User: The target is a YopX protein domain-containing protein from Paenibacillus sp. FSL H7-0331, and the binder is a 73-residue minibinder.

Target: MRIWQVAAGDGARDCSNLFLMHDVMLISPGGLGHFGEGKDRYYVSNVEKGIVDQIANFHSGPISGDVVLLRKGKRVIAIGKIPDPPNDEYQWDESFGDVLGWDSDIVAEFNGRKVLFPS

Starting design: SNEGNYSEKEKKEVLDAAREWFISKLEKGIDKAKNKEQVDKLKDILDGYQIVITKSEYKKYSKKLDEVEKKVN

In silico complex, binder last:
Amino acid sequence: MRIWQVAAGDGARDCSNLFLMHDVMLISPGGLGHFGEGKDRYYVSNVEKGIVDQIANFHSGPISGDVVLLRKGKRVIAIGKIPDPPNDEYQWDESFGDVLGWDSDIVAEFNGRKVLFPS
Amino acid sequence: SNEGNYSEKEKKEVLDAAREWFISKLEKGIDKAKNKEQVDKLKDILDGYQIVITKSEYKKYSKKLDEVEKKVN
């Protein structure tokens, strides 16, 4: 069992309400596609290696029962858990933002995971 | 989205905040518990989030919940 700390936004926006409303966490960039199917695209890209390593950890690290801390700066917004199978899987979706009702003028492609956030 | 790198100091500060937040919520729940269903729910929460607190704190609250369970049974 591990603790994962996830930012509640992407620098320009506070995404905490969307994550809590939809029981998800998302990580960018997602424009290079599904990490597990195309790792080479990430490692040969202009994306900083530290960020690629974070995406790799996001893809393979979390397992059912792990704790997720949704944070903004030093502030804990919420604490949740990775669900039981089959809802414990890494996902990638070209329209993830659109499916969640996020502003369509922003990037829709994301790496995602379901997270159970208790009230 | 998860962006940027967090310093080890910031990660530690957030872990400390999470521990304090969880203990506060747990203590409030224990104080309000009036039946076995509520106690069982709190035991499940304690077990599922035990990594957020110390082993000593886990033992302390596990014992408190056992005591409360006896009172509500």

How does this design sit on the target?

Model: It has no reliably predicted position. All structures and effects on binding here come from computation, not measurement. Each variant is compared with the baseline, the best design so far.

User: Take K to R at position 25, in the binder's first helix, with V to R at position 52, in its second. Which is predicted to bind more tightly, variant or baseline?

Model: The baseline. One replacement keeps a positive charge and the other adds one, but neither design docks convincingly, so contacts cannot explain the difference. Both replacements are dropped.

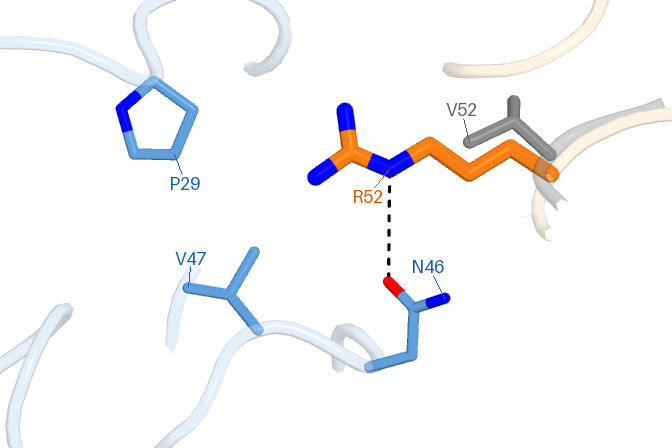
V to R at position 52 near target P29, N46 and V47, with the old side chain gray, the new orange and the target blue. Here and below, any dashes link polar atoms that lie close in one sampled model; the text follows the consensus of the predictions, so the two can differ.

User: Does Y to Q at loop position 6, with L to E at position 15 in the first helix, improve predicted binding?

Model: Yes, and both enter the baseline. A pose emerges, although binder Q6 makes no lasting contact and E15 only grazes target Q5. Removing two hydrophobic side chains may discourage competing arrangements, but neither replacement can be credited alone.

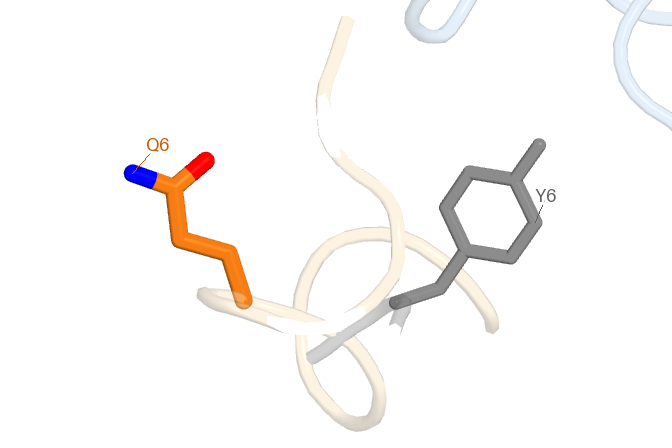
Y to Q at position 6, with no target residue close enough to draw.

User: How does I to E at position 51, in the second helix, affect the computed favourability of binding?

Model: It goes down, so isoleucine stays. Binder I51 rests against target M1, R2, I3 and V67, whereas the variant has no dependable pose. This largely hydrophobic patch probably cannot repay the cost of stripping water from a carboxylate.

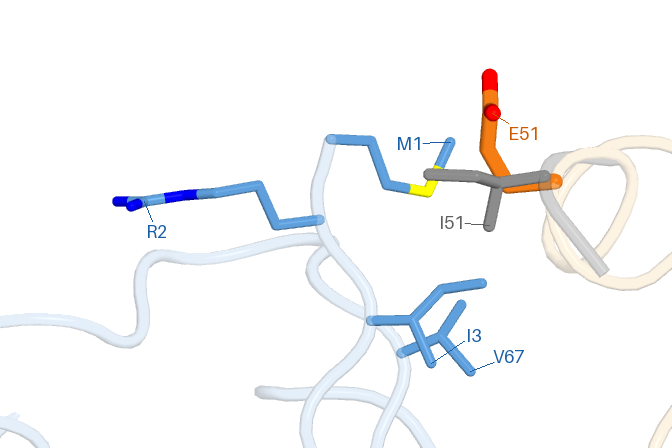
I to E at position 51 beside target M1, R2, I3 and V67.

User: Compare S to L at position 1, in the N-terminal loop, with the baseline. Which should bind more tightly in the model?

Model: The variant, which becomes the baseline. Serine has no stable contact, while leucine packs against target G9, C15 and F110 and forms backbone hydrogen bonds with target A7 and L26. Binder N2 also gains hydrogen bonds to target G9 and Q54, and binder E3 to target G73. Burying the leucine seems to anchor the loop.

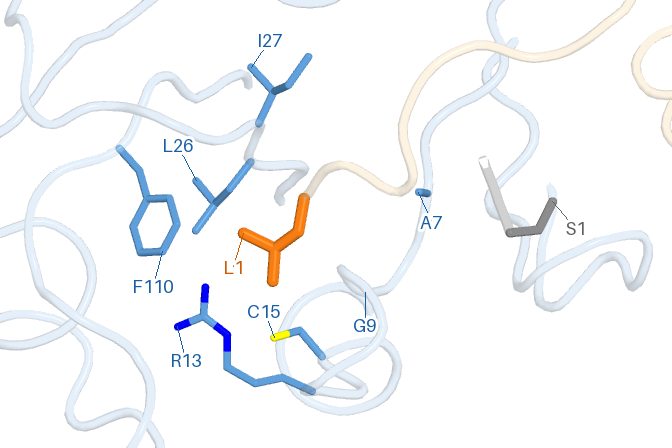
S to L at position 1 among target A7, G9, C15, L26 and F110.

User: Is E to D at position 3, in the same loop, a predicted improvement?

Model: Yes, and it is kept. Both acids touch target A7 and form a salt bridge with target R71, though aspartate loses the hydrogen bond to target G73. Binder L1 gains target F19 and binder N2 gains target I51, while the bond from N2 to target G9 and the packing of binder Y49 on target P118 disappear. The shorter acid may let the loop settle more snugly.

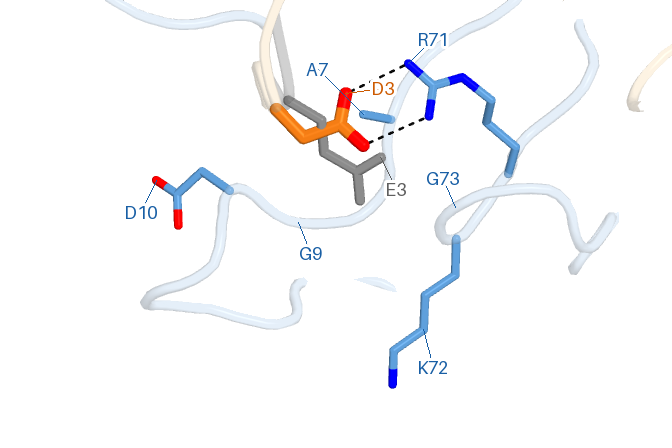
E to D at position 3 near target A7, R71 and G73.

User: What happens to the computed favourability of binding with A to F at position 18 and I to F at position 51, one in each helix?

Model: It falls sharply, and both are discarded. In the baseline, binder A18 lies against target L69, and binder I51 covers the patch around target I3 and V67. The variant has no trustworthy pose. The rings may be too bulky, but either could be responsible.

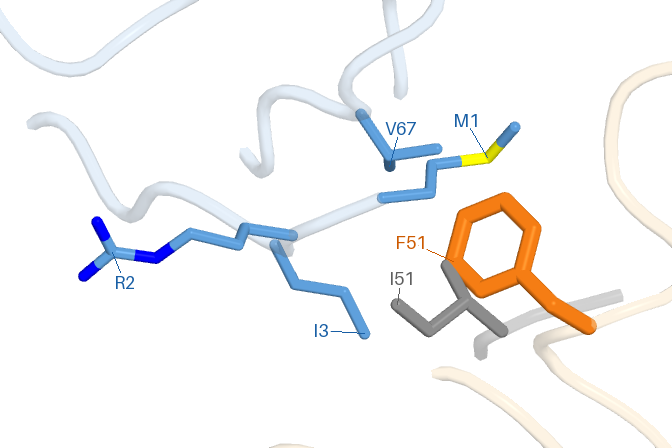
I to F at position 51 beside target M1, R2, I3 and V67.

User: With L to A at position 1 and E to W at position 13, in the first helix, which design has the tighter predicted binding?

Model: The baseline, by a wide margin. Alanine touches only target I27, giving up leucine's extensive packing and backbone bonds. Tryptophan lies against target L69, R71 and K74 but forfeits glutamate's salt bridge to K74. The pose shifts, and new helix contacts apparently fail to compensate. The two effects cannot be separated.

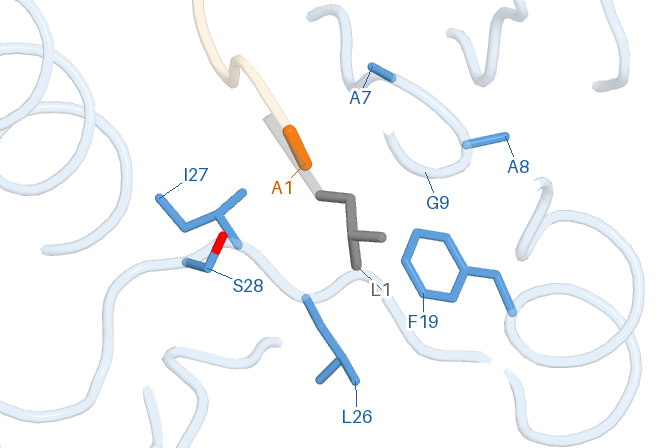
L to A at position 1 near target A7, F19, L26 and I27.

User: Does A to D at position 17, in the first helix, improve modelled binding?

Model: No, it is about the same, so alanine stays. Alanine skims target K74 and V76; aspartate contacts target R75 and V76 and hydrogen-bonds to the V76 backbone. Binder A18 also reaches that valine. The cost of desolvating the acid may cancel these gains.

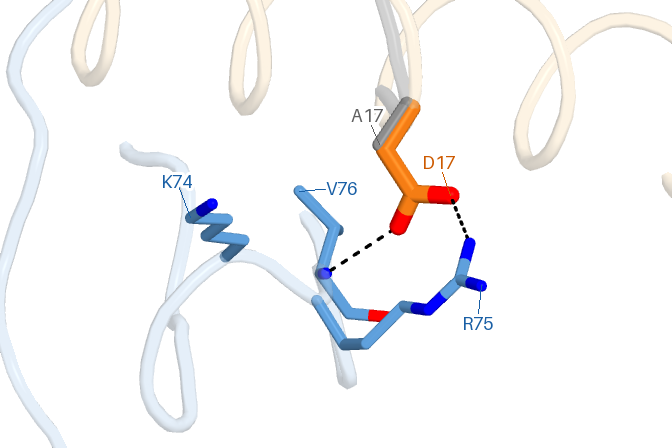
A to D at position 17 beside target K74, R75 and V76.

User: How is the predicted favourability of binding affected by N to D at loop position 2, with G to A at position 48 in the second helix?

Model: It drops steeply, and neither is kept. Binder N2 hydrogen-bonds to target Q54 and the S28 backbone and rests on target I51; aspartate merely brushes target A7, G9 and R71. Binder L1 also loses its bond to target A7. Position 48 only grazes target M1, V67 and K81 either way. Losing the amide's hydrogen-bond donor is a plausible cause, though not an isolated one.

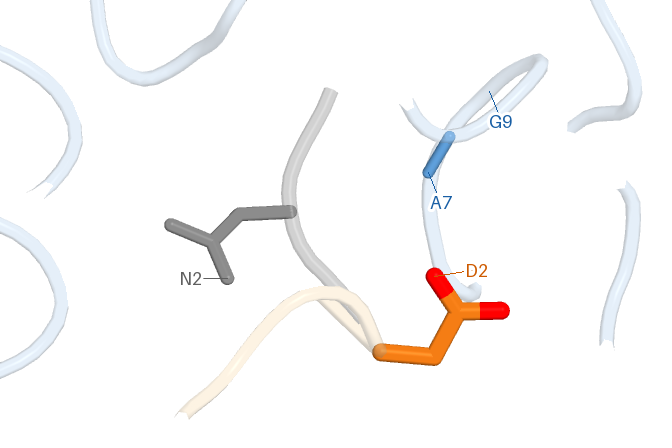
N to D at position 2 near target A7 and G9.

User: Compare E to F at position 15, in the first helix, with the baseline. Which is expected to bind more tightly?

Model: The baseline, by far. Glutamate hardly reaches target Q5 and L69, while phenylalanine packs against both and against target I3. However, binder L1, N2 and G4 lose contacts with target F19, I51 and Q54, respectively. Extra helix packing appears to disturb the loop.

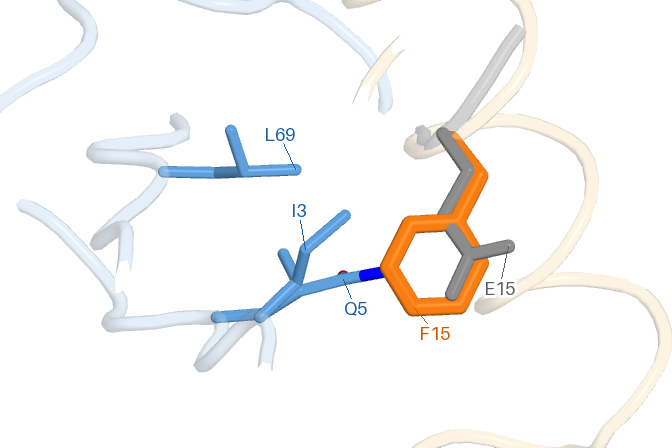
E to F at position 15 beside target I3, Q5 and L69.

User: Is Y to K at position 49, in the second helix, an improvement in predicted binding?

Model: No, a large regression, so tyrosine remains. Its ring lies across target V67, I79, G80 and K81, whereas the lysine variant has no convincing placement. Lysine lacks that broad face and would bring a positive charge near target K81, either of which could hurt.

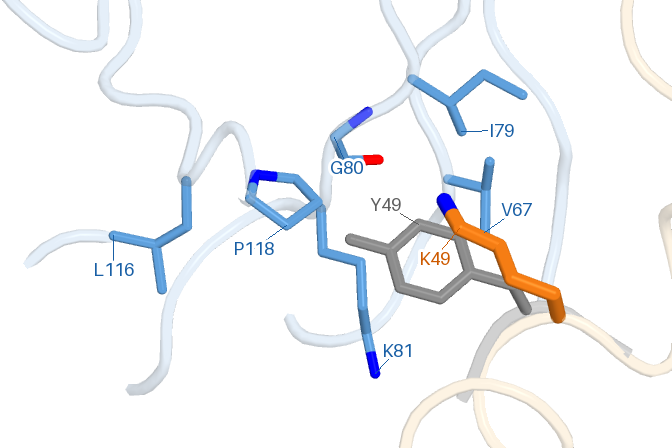
Y to K at position 49 near target V67, I79, G80 and K81.

User: What do N to Y at loop position 2 and V to S at position 14, in the first helix, do to the modelled favourability of binding?

Model: It declines greatly, and both are rejected. The baseline has the hydrogen bonds from binder N2 to target S28 and Q54, plus binder V14 against target Q5, R71 and K74. The variant has no reliable pose. Tyrosine may crowd the loop and serine offers less nonpolar surface, but their shares are unknown.

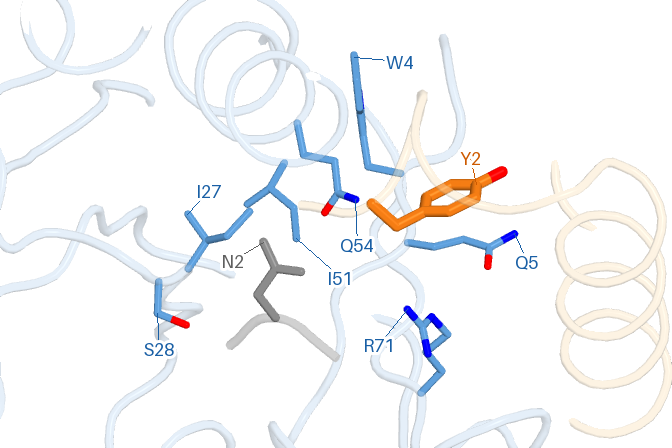
N to Y at position 2 near target S28, I51 and Q54.

User: With L to H at position 1 alone, which design is predicted to bind more tightly?

Model: The baseline, by a long way. Leucine nestles among target G9, D10, R13, C15, F19 and F110, while histidine barely reaches target D10 and S28. Leucine's backbone bonds vanish, and binder N2 loses target I51 and Q54. With the serine and alanine variants, this suggests the pocket needs a sizeable nonpolar side chain.

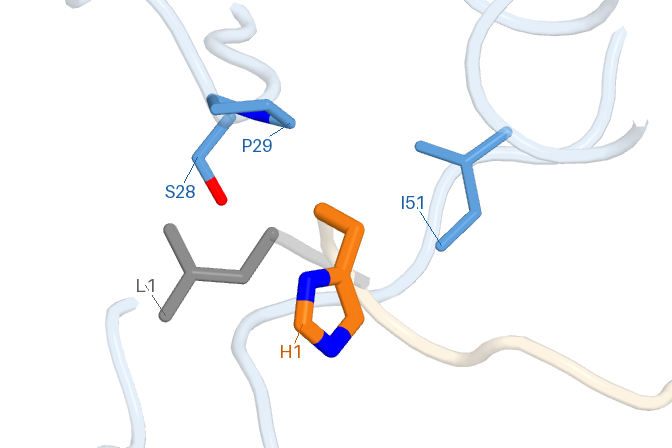
L to H at position 1 near target S28, P29 and I51.

User: Does K to Q at position 11, in the first helix, improve computed binding?

Model: No, it is a regression, so lysine stays. Binder K11 has a backbone hydrogen bond with target Q5; glutamine only skims target I3. The pose shifts, gaining a salt bridge between binder E13 and target R71 but pulling binder L1 from target A7, G9 and D10. Loosening that anchor may explain the loss, though why the side chain matters is unclear.

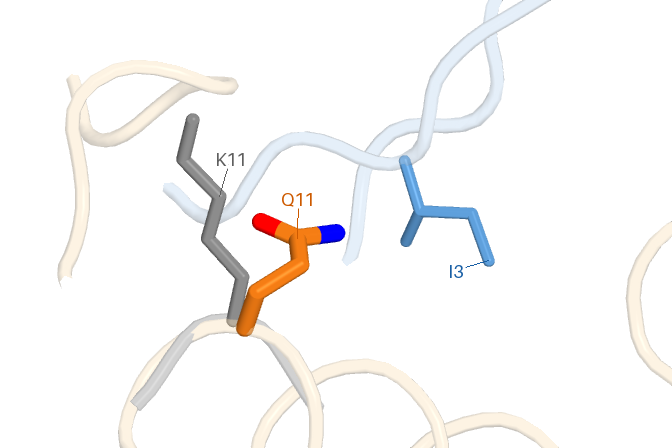
K to Q at position 11 near target I3.

User: How does W to K at position 21, in the first helix, affect the predicted favourability of binding?

Model: It rises, and this becomes the baseline. Tryptophan lies on target A78 and I79, while lysine rests against target V76, which binder A18 now reaches too. A slimmer, flexible side chain may let the helix seat better.

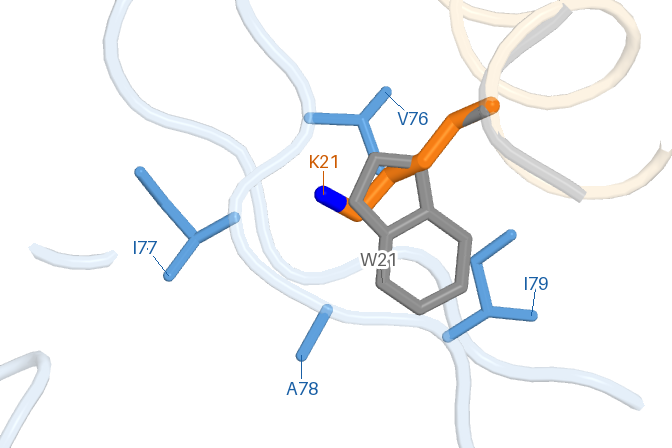
W to K at position 21 beside target V76, A78 and I79.

User: Compare F to I at position 22, in the same helix, with the baseline. Which binds more tightly in the prediction?

Model: The baseline. Isoleucine packs against target I79, which phenylalanine only grazes, and binder V14 gains target L69. Yet binder G4, N5 and A18 lose contacts with target Q54, G50 and V76, respectively. Again, local packing seems to come at the loop's expense.

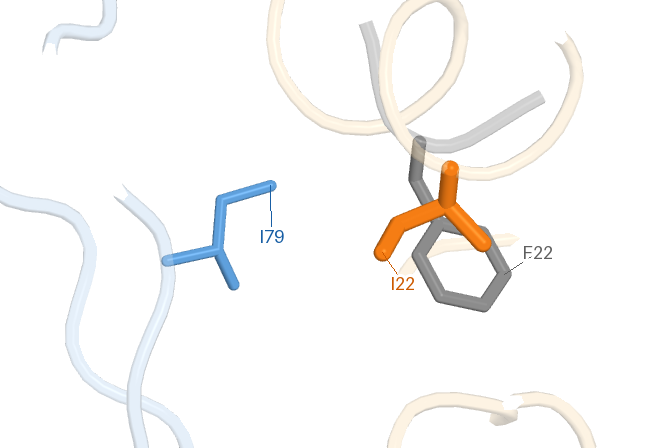
F to I at position 22 beside target I79.

User: Which design is best overall?

Model: The one carrying L1, D3, Q6, E15 and K21. Its interface is confidently modelled, and its predicted binding is far better than the starting design's.

Final design: LNDGNQSEKEKKEVEDAAREKFISKLEKGIDKAKNKEQVDKLKDILDGYQIVITKSEYKKYSKKLDEVEKKVN

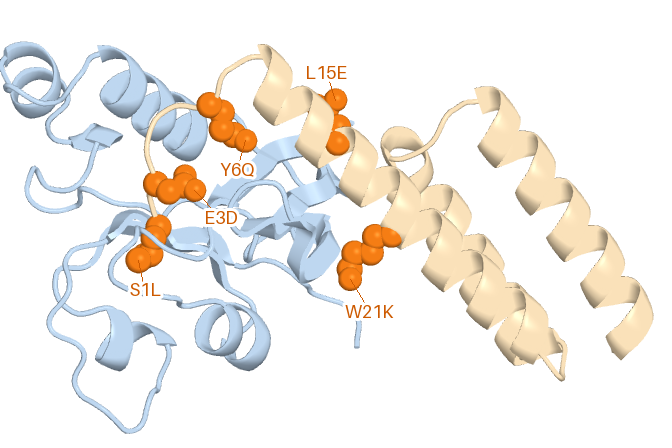
The final complex, with the target pale blue, the binder pale orange and side chains that differ from the start as orange spheres.

User: What does this target want from a binder?

Model: The predictions favour an anchored N-terminal loop: leucine at position 1 in the pocket by target C15, F19 and F110, and a short acid at 3 facing target R71. Binder N2, G4 and N5 hydrogen-bond to target Q54, and binder Q6 to target Q5.

In the first helix, they favour lysine at 11 and 21. Binder E13 pairs with target K74, while compact V14 and A18 supply packing, although these three and N2 are only tested in paired replacements. In the second helix, they favour aromatic Y49 and aliphatic I51 on the hydrophobic surface around target V67.

They argue against small or polar residues at 1, lysine at 49, an acid at 51, and added packing at 15 or 22 that costs the loop its contacts.